Mutating a minibinder against a HicA family toxin

The target is a bacterial HicA family toxin of a type II toxin-antitoxin system.

Target sequence: MKVTRAEILRNLPKKGFRKESLHHIYFYHEYKGMETGAYTYISHSAKQKDVSGDLISSMRKQLRLDSMKETVALIKCPMDKKEYEKILIDRSIFDPSTISKNGRSKLAKT

Starting binder sequence: QSPEVAARKEEIMRLAEAAAAQGIPPAALLGRFIREAMPEVKSEEEMIRLGSELYAEMKRRGLLTAEELRMSQ

Predicted structure:
């Protein structure tokens, strides 16, 4: 199914992504303040409000998802922030104990 | 453009080359490269302008992946 630029701009920040505007508008997924390596981006301007299937397929790979159905679920619904975190952890995209341990170490050094 | 700024931009290109060699899309790291090499750049408008310039240079040098080029449409 199709997604819109407005949905990406509105929904990804609610799902743990940090927005950064450069040559494109980037969305970097974070867990407890640390980038997980999952990301995606859109151009600053597009003539079409809908994101093409080829672009969604590229977004799927960047978001580290296994299907277009999951990708649409993340951008629209019903996949929420915690469900996406669990998917990435279960698929070993990042190690939450390493991120948690690093954060705890920084606090311990204050 | 001063020689110091030119040297910092070239440093960013070397970082982009290293990322590409590791299979990492270098444009995805551009914000990090700018923050590390040119920490005086702080405004969003300047980040967009500089980022666009450096992205174009990555493209000219053939550092972008086919997927990065496709998504820039």
């Amino acid at each position: 199914m199709k997604v819109t630029r407005a949905e990406i701009l509105r929904n990804l920040p609610k799902k743990g992504f940090r927005k950064e505007s450069l040559h494109h508008i980037y969305f970097y997924h974070e867990y407890k303040g640390m980038e997980t390596g999952a990301y995606t981006y859109i151009s600053h301007s597009a003539k079409q409000k809908d994101v093409s299937g080829d672009l969604i397929s590229s977004m799927r790979k960047q978001l580290r998802l296994d299907s277009m159905k999951e990708t649409v679920a993340l951008i629209k619904c019903p996949m929420d922030k915690k469900e996406y975190e669990k998917i990435l952890i279960d698929r070993s995209i990042f190690d939450p104990s390493t991120i948690s341990k690093n954060g705890r170490s920084k606090l311990a050094k204050t | 453009q001063s020689p110091e700024v030119a040297a910092r931009k070239e440093e960013i290109m070397r970082l982009a080359e290293a990322a590409a060699a590791q299979g990492i899309p270098p444009a995805a790291l551009l914000g990090r490269f700018i923050r590390e090499a040119m920490p005086e750049v702080k405004s969003e408008e300047e980040m967009i302008r500089l980022g666009s310039e450096l992205y174009a240079e990555m493209k000219r040098r053939g550092l972008l992946t086919a997927e990065e080029l496709r998504m820039s449409q």

Every structure and every effect on binding described here comes from computation, not from experiment.

1. Does p.Ala27Thr + p.Glu68Asp in the binder strengthen its hold on the target? Yes, predicted binding strengthens. Ala27 made a backbone hydrogen bond to target Tyr26; Thr27 makes one to target Tyr28, rests against Tyr26 and Tyr39, and hydrogen-bonds to Tyr39. Glu68 only grazed target Tyr41, whereas the shorter Asp68 hydrogen-bonds to it. The pose also shifts, and neither mutation can be credited separately here. This mutant becomes the incumbent, the design to beat.

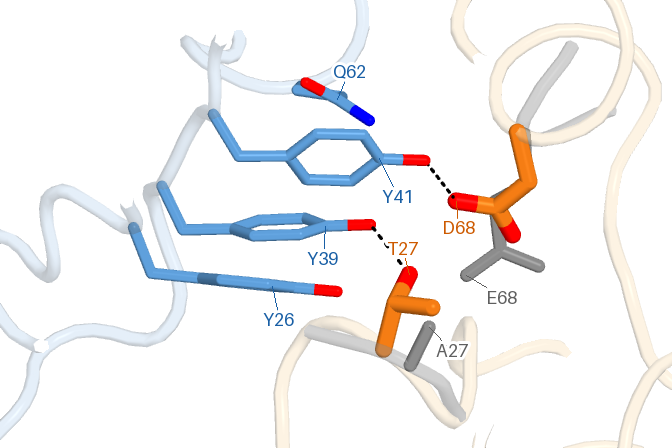
p.Ala27Thr + p.Glu68Asp near target Tyr26, Tyr39 and Tyr41, with the old binder laid onto the new pose (old side chains gray, new orange, target residues blue). These views use one predicted model apiece and draw its polar contacts as dashes; the discussion ignores those that don't recur across predictions.

2. Is the interaction likely to be reinforced by p.Glu44Lys + p.Glu67Ala? No, it is predicted to be undermined. In binder helix 3, Lys44 still touches target Ser21 but lacks the glutamate's hydrogen bond. In helix 4, Ala67 stays against target Ser58 but gives up the salt bridge to Lys61. Either polar loss could be responsible.

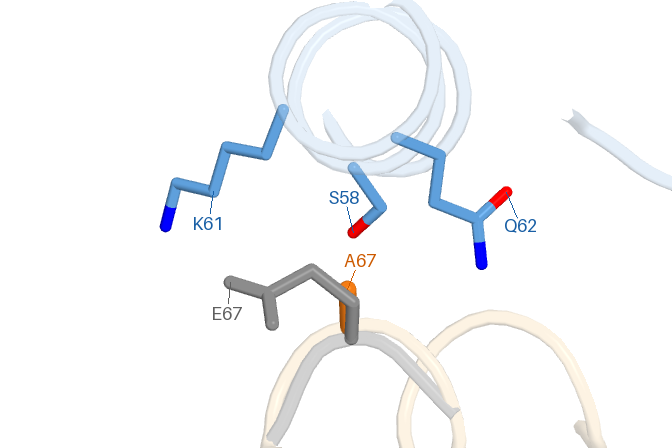
p.Glu67Ala beside target Ser58, Lys61 and Gln62.

3. Is the p.Leu30Phe + p.Gly51Asn mutant expected to keep, gain or lose binding? It is expected to lose a great deal. Leu30 lay against target Leu22, and Phe30 also reaches target His23 and Tyr26. Asn51 presses on target Leu22 and His23, which glycine scarcely met. Both mutations add bulk at the same target loop, so crowding is a plausible cause.

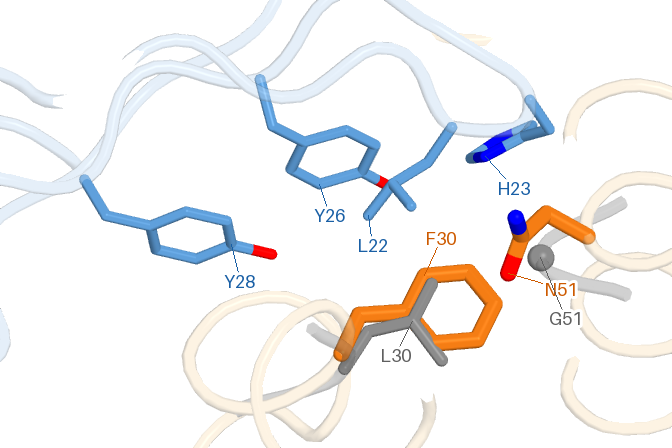
p.Leu30Phe + p.Gly51Asn with target Leu22, His23, Tyr26 and Tyr28.

4. Relative to the incumbent, would p.Thr27Ile raise or lower binding? Lower it sharply, the prediction says. Isoleucine is branched like threonine but has no hydroxyl, so it cannot offer a side-chain hydrogen bond to target Tyr39. That may matter, but the mutant cannot be placed reliably on the target, leaving its contacts unknown.

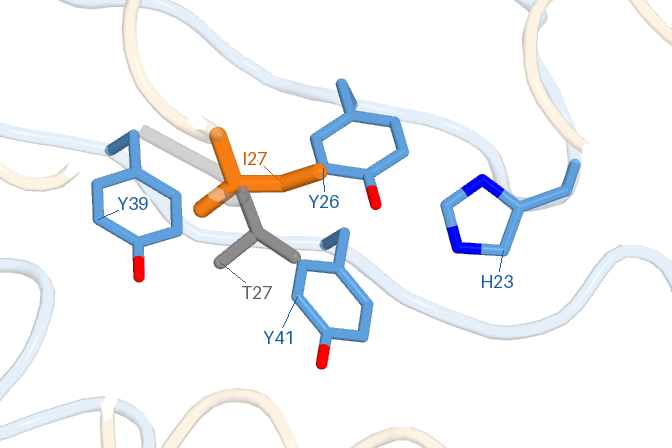
p.Thr27Ile among target His23, Tyr26, Tyr39 and Tyr41.

5. Is the effect of p.Met47His + p.Met71Ser on affinity positive, negative or null? Negative, as computed. Met47 leaned on target Leu22, which His47 hardly reaches. Met71 sat among target Tyr41, Leu55, Ser58 and Gln62, where the small Ser71 only brushes Leu55. Lost nonpolar packing at either site could explain the decline.

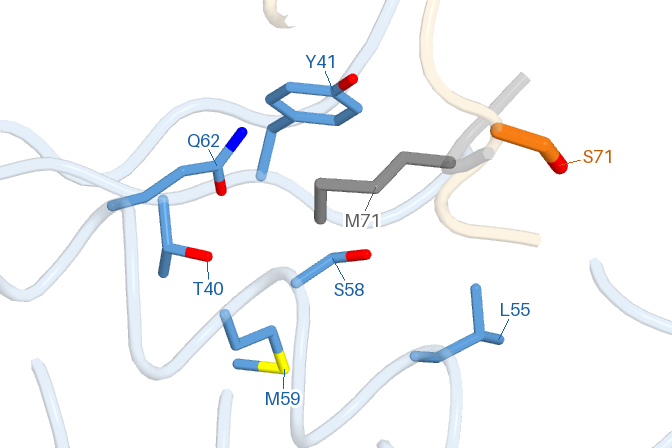
p.Met71Ser facing target Tyr41, Leu55, Ser58 and Gln62.

6. Is p.Ile48Tyr a mutation I would regret ordering? Not really; predicted binding is about unchanged, and the incumbent stays. Ile48 contacted target Ser21 and His44, while Tyr48 keeps His44 and trades Ser21 for Leu22 and His23. Binder Tyr55 gains a hydrogen bond to target Tyr41 as binder Glu44 loses its bond to target Ser21. Gains and losses seem to cancel.

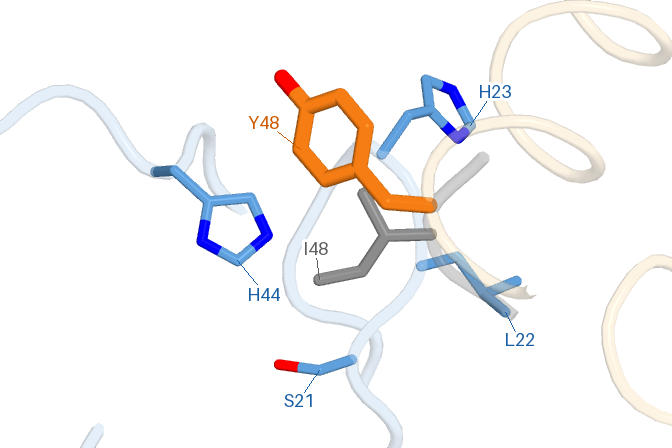
p.Ile48Tyr with target Ser21, Leu22, His23 and His44.

7. Does p.Ile48Gln + p.Asp68Ser tighten the binder's grip? No, modelled binding gets much weaker. Gln48 retains the isoleucine's partners and adds target Leu22, but Ser68 loses the aspartate's hydrogen bond to target Tyr41. Binder Thr27 also loses its contacts with target Tyr26 and Tyr39. These losses point toward position 68, although glutamine may contribute.

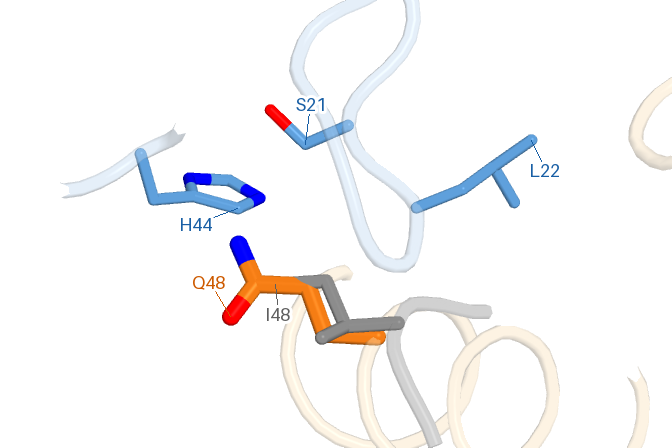
p.Ile48Gln beside target Ser21, Leu22 and His44.

8. Is p.Ile24Val likely to reinforce the interaction? No, it is predicted to stay much as it is. Ile24, in a binder loop, only skims target Leu107, and the smaller valine has no consistent contact. There is apparently little to lose here, and the incumbent is retained.

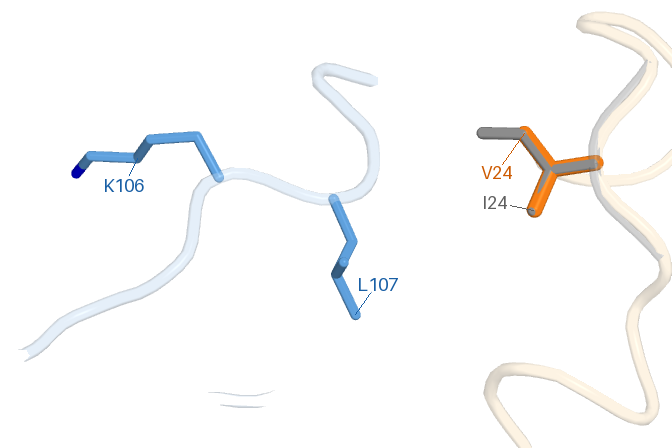
p.Ile24Val near target Lys106 and Leu107.

9. Should the p.Met47Tyr mutant keep, gain or lose binding? It is expected to lose binding. Tyr47 contacts target Leu22 as methionine did, while binder Ser52 parts from target His23. A rigid ring may fit less well than a flexible chain, but the contacts offer no clear explanation.

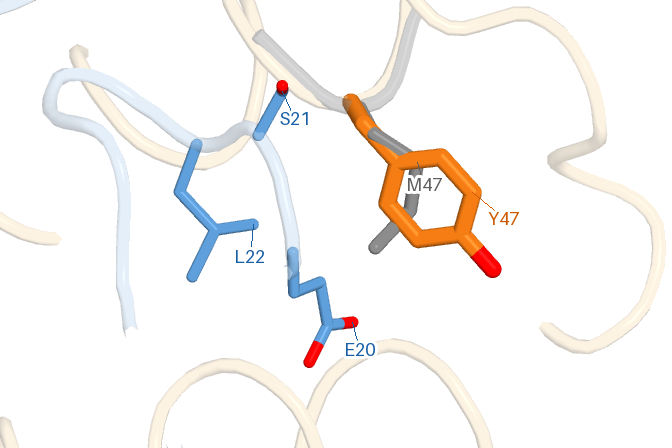
p.Met47Tyr alongside target Glu20, Ser21 and Leu22.

10. Would p.Thr27Ile + p.Met71Ile raise or lower binding against the incumbent? It is predicted to lower it greatly. Ile27 lies against target His23, Tyr26 and Tyr39 and keeps the backbone bond to Tyr28, but the hydrogen bond to Tyr39 is gone. Ile71, with less reach than methionine, loses target Leu55 and Gln62. Binder Asp68 also loses its bond to target Tyr41. Nonpolar contact seems a poor substitute for these interactions.

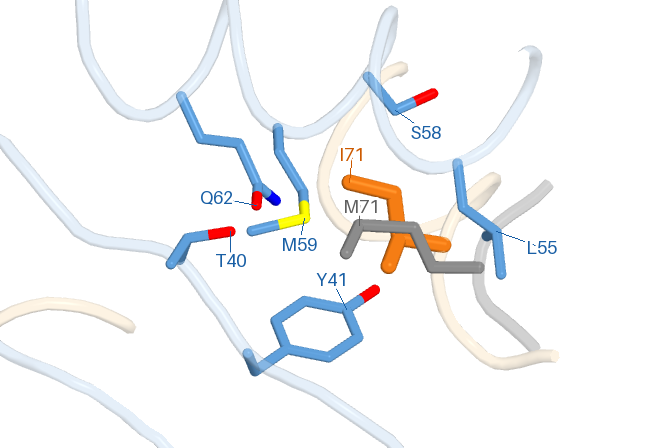
p.Met71Ile among target Tyr41, Leu55, Ser58 and Gln62.

11. Is the effect of p.Glu44Trp on affinity positive, negative or null? The computed effect is negative. Glu44 hydrogen-bonded to target Ser21, which tryptophan hardly meets, and binder Ile48 loses target Ser21 and His44. The same hydrogen bond disappeared without penalty in mutant 6, so the wider loss of packing may matter more.

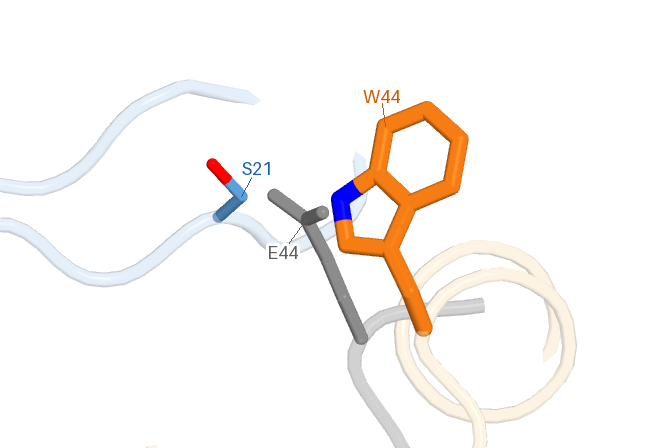
p.Glu44Trp next to target Ser21.

12. Would I regret ordering p.Arg35Lys + p.Ser52Arg? Probably; predicted binding is far worse. In binder helix 2, Arg35 formed salt bridges with target Glu20 and Glu35. Lys35 forms neither, yet remains near the positive target Arg18. Arg52 touches target His23 as serine did. Arginine's broad charged group probably spans the glutamates better than lysine can, though bulk at position 52 could also hurt.

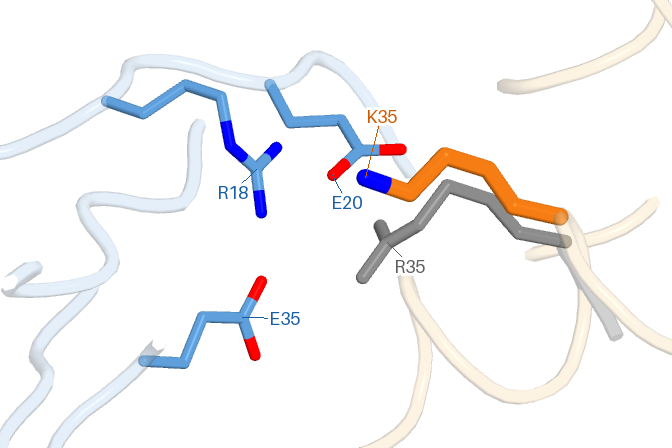
p.Arg35Lys with target Arg18, Glu20 and Glu35.

13. Does p.Arg35His + p.Glu67Met strengthen the hold on the target? No, modelled binding becomes far weaker. His35 hydrogen-bonds to target Glu20 but lacks the arginine's salt bridges. Met67 lies along target Ser58, Lys61 and Gln62 without the glutamate's charge pairing to Lys61. A new salt bridge from binder Glu36 to target Arg104 apparently cannot compensate.

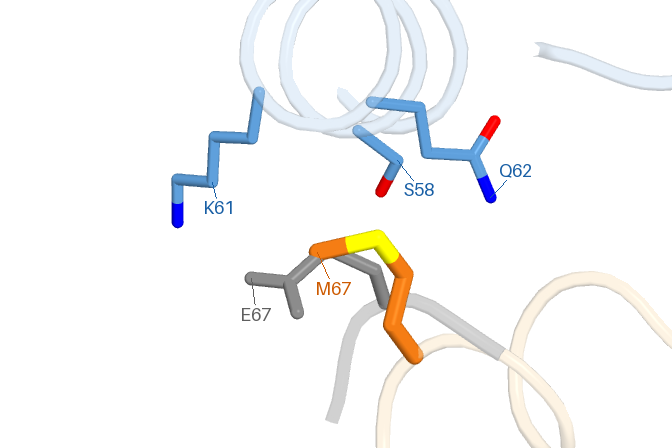
p.Glu67Met beside target Ser58, Lys61 and Gln62.

14. Is the interaction likely to be reinforced by p.Arg70Glu? Yes, it is predicted to be reinforced. Arg70, in binder helix 4, hydrogen-bonded to target Ser58 but stood near the positive target Lys61. Glu70 gives up that bond and sits near the negative target Asp54, so one like-charge pairing replaces another. Relief of the repulsion with Lys61 may outweigh these costs. This mutant becomes the incumbent.

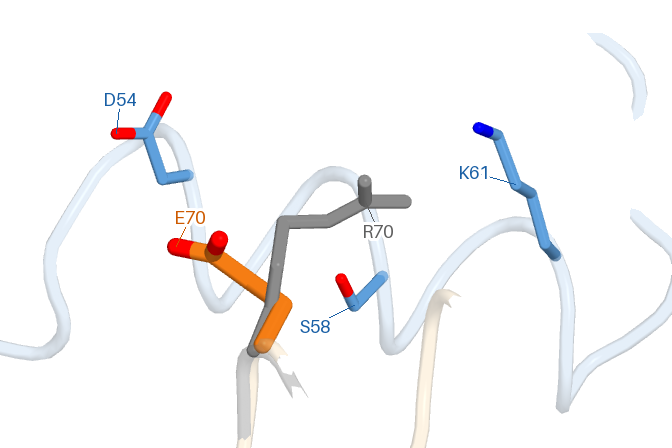
p.Arg70Glu near target Asp54, Ser58 and Lys61.

15. Is the p.Asp68Glu mutant expected to keep, gain or lose binding? A large loss is expected. Restoring the original glutamate removes the hydrogen bond to target Tyr41, and packing slips between binder Thr27 and target Tyr39 and between binder Glu67 and target Lys61. Since the charge is unchanged, this single mutation suggests that aspartate's shorter length is what suits the site.

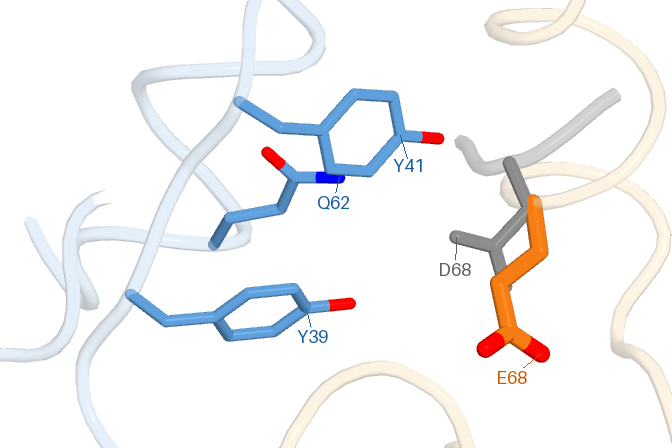
p.Asp68Glu with target Tyr39, Tyr41 and Gln62.

16. Compared with the incumbent, would p.Gly51Arg raise or lower binding? Lower it steeply, by prediction. Gly51 lies just at the edge of contact with target Leu22 and His23. The arginine mutant yields no trustworthy arrangement of the complex, so lack of room is only an inference, though it agrees with mutant 3.

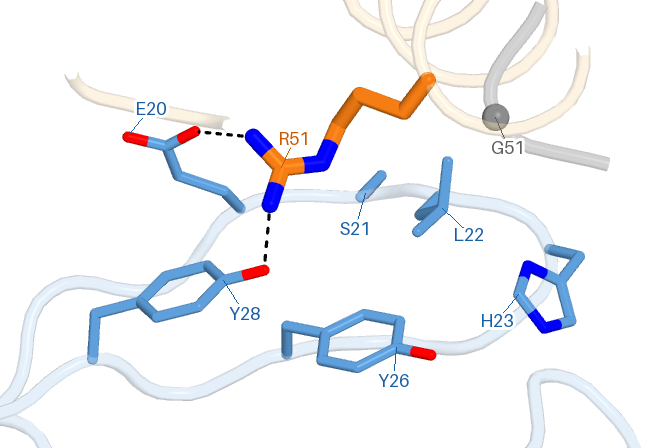
p.Gly51Arg near target Leu22, His23, Tyr26 and Tyr28.

17. Is the effect of p.Ala28Ser + p.Gly31Ala on affinity positive, negative or null? Negative, as modelled. Ser28 touches target Tyr39 as alanine did. Ala31 keeps the glycine's backbone bond to target Tyr28 and adds packing against it and target Glu20. Binder Ile48 and Ser52 lose target Ser21 and His23, respectively. The added atoms may nudge the binder out of place, but the contacts do not settle the cause.

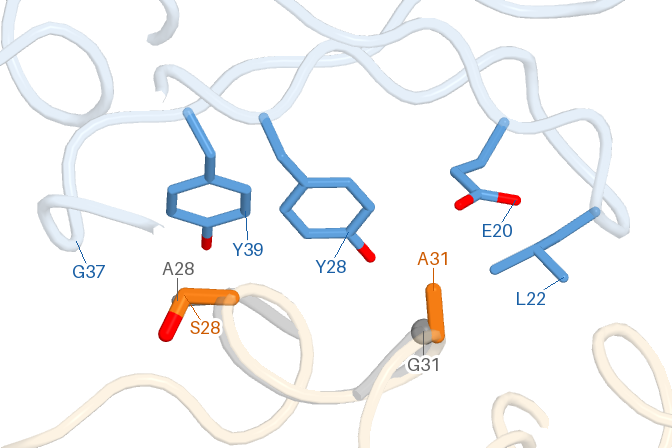
p.Ala28Ser + p.Gly31Ala with target Glu20, Tyr28 and Tyr39.

The best design overall is mutant 14, which carries p.Ala27Thr + p.Glu68Asp + p.Arg70Glu and is predicted to bind far better than the starting binder.

Final binder sequence: QSPEVAARKEEIMRLAEAAAAQGIPPTALLGRFIREAMPEVKSEEEMIRLGSELYAEMKRRGLLTAEDLEMSQ

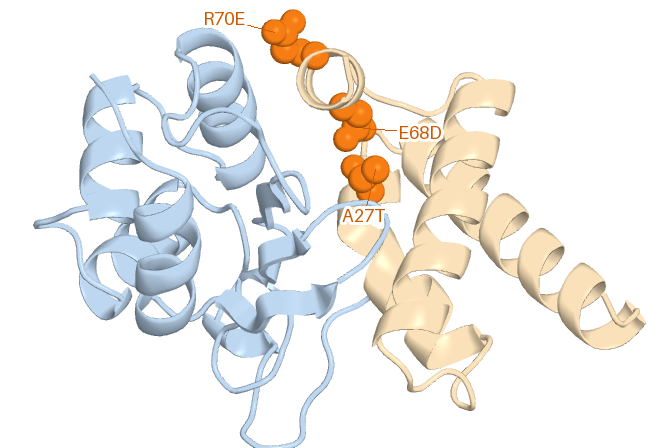
The whole final complex, with the target pale blue, the binder pale orange and the side chains that differ from the start as orange spheres.

The predictions favor short hydrogen-bonding side chains at this target's tyrosines: binder Thr27 for target Tyr39, and binder Asp68 for target Tyr41. They also favor matched charges, with binder Arg35 between target Glu20 and Glu35, binder Glu67 at target Lys61, and glutamate over arginine at binder position 70. Flexible methionine appears to suit binder position 71, among target Tyr41, Leu55, Ser58 and Gln62, and also position 47. Glutamate is preferred at binder position 44, while position 48 accepts isoleucine or tyrosine and position 24 isoleucine or valine.

The predictions argue against bulk at binder Gly51 and large rings at 44 and 47. Less certainly, since those mutations came in pairs, they discourage enlarging binder positions 28, 30 and 31. Even similar-looking replacements, such as isoleucine at 27 or glutamate at 68, can cost much of the predicted binding.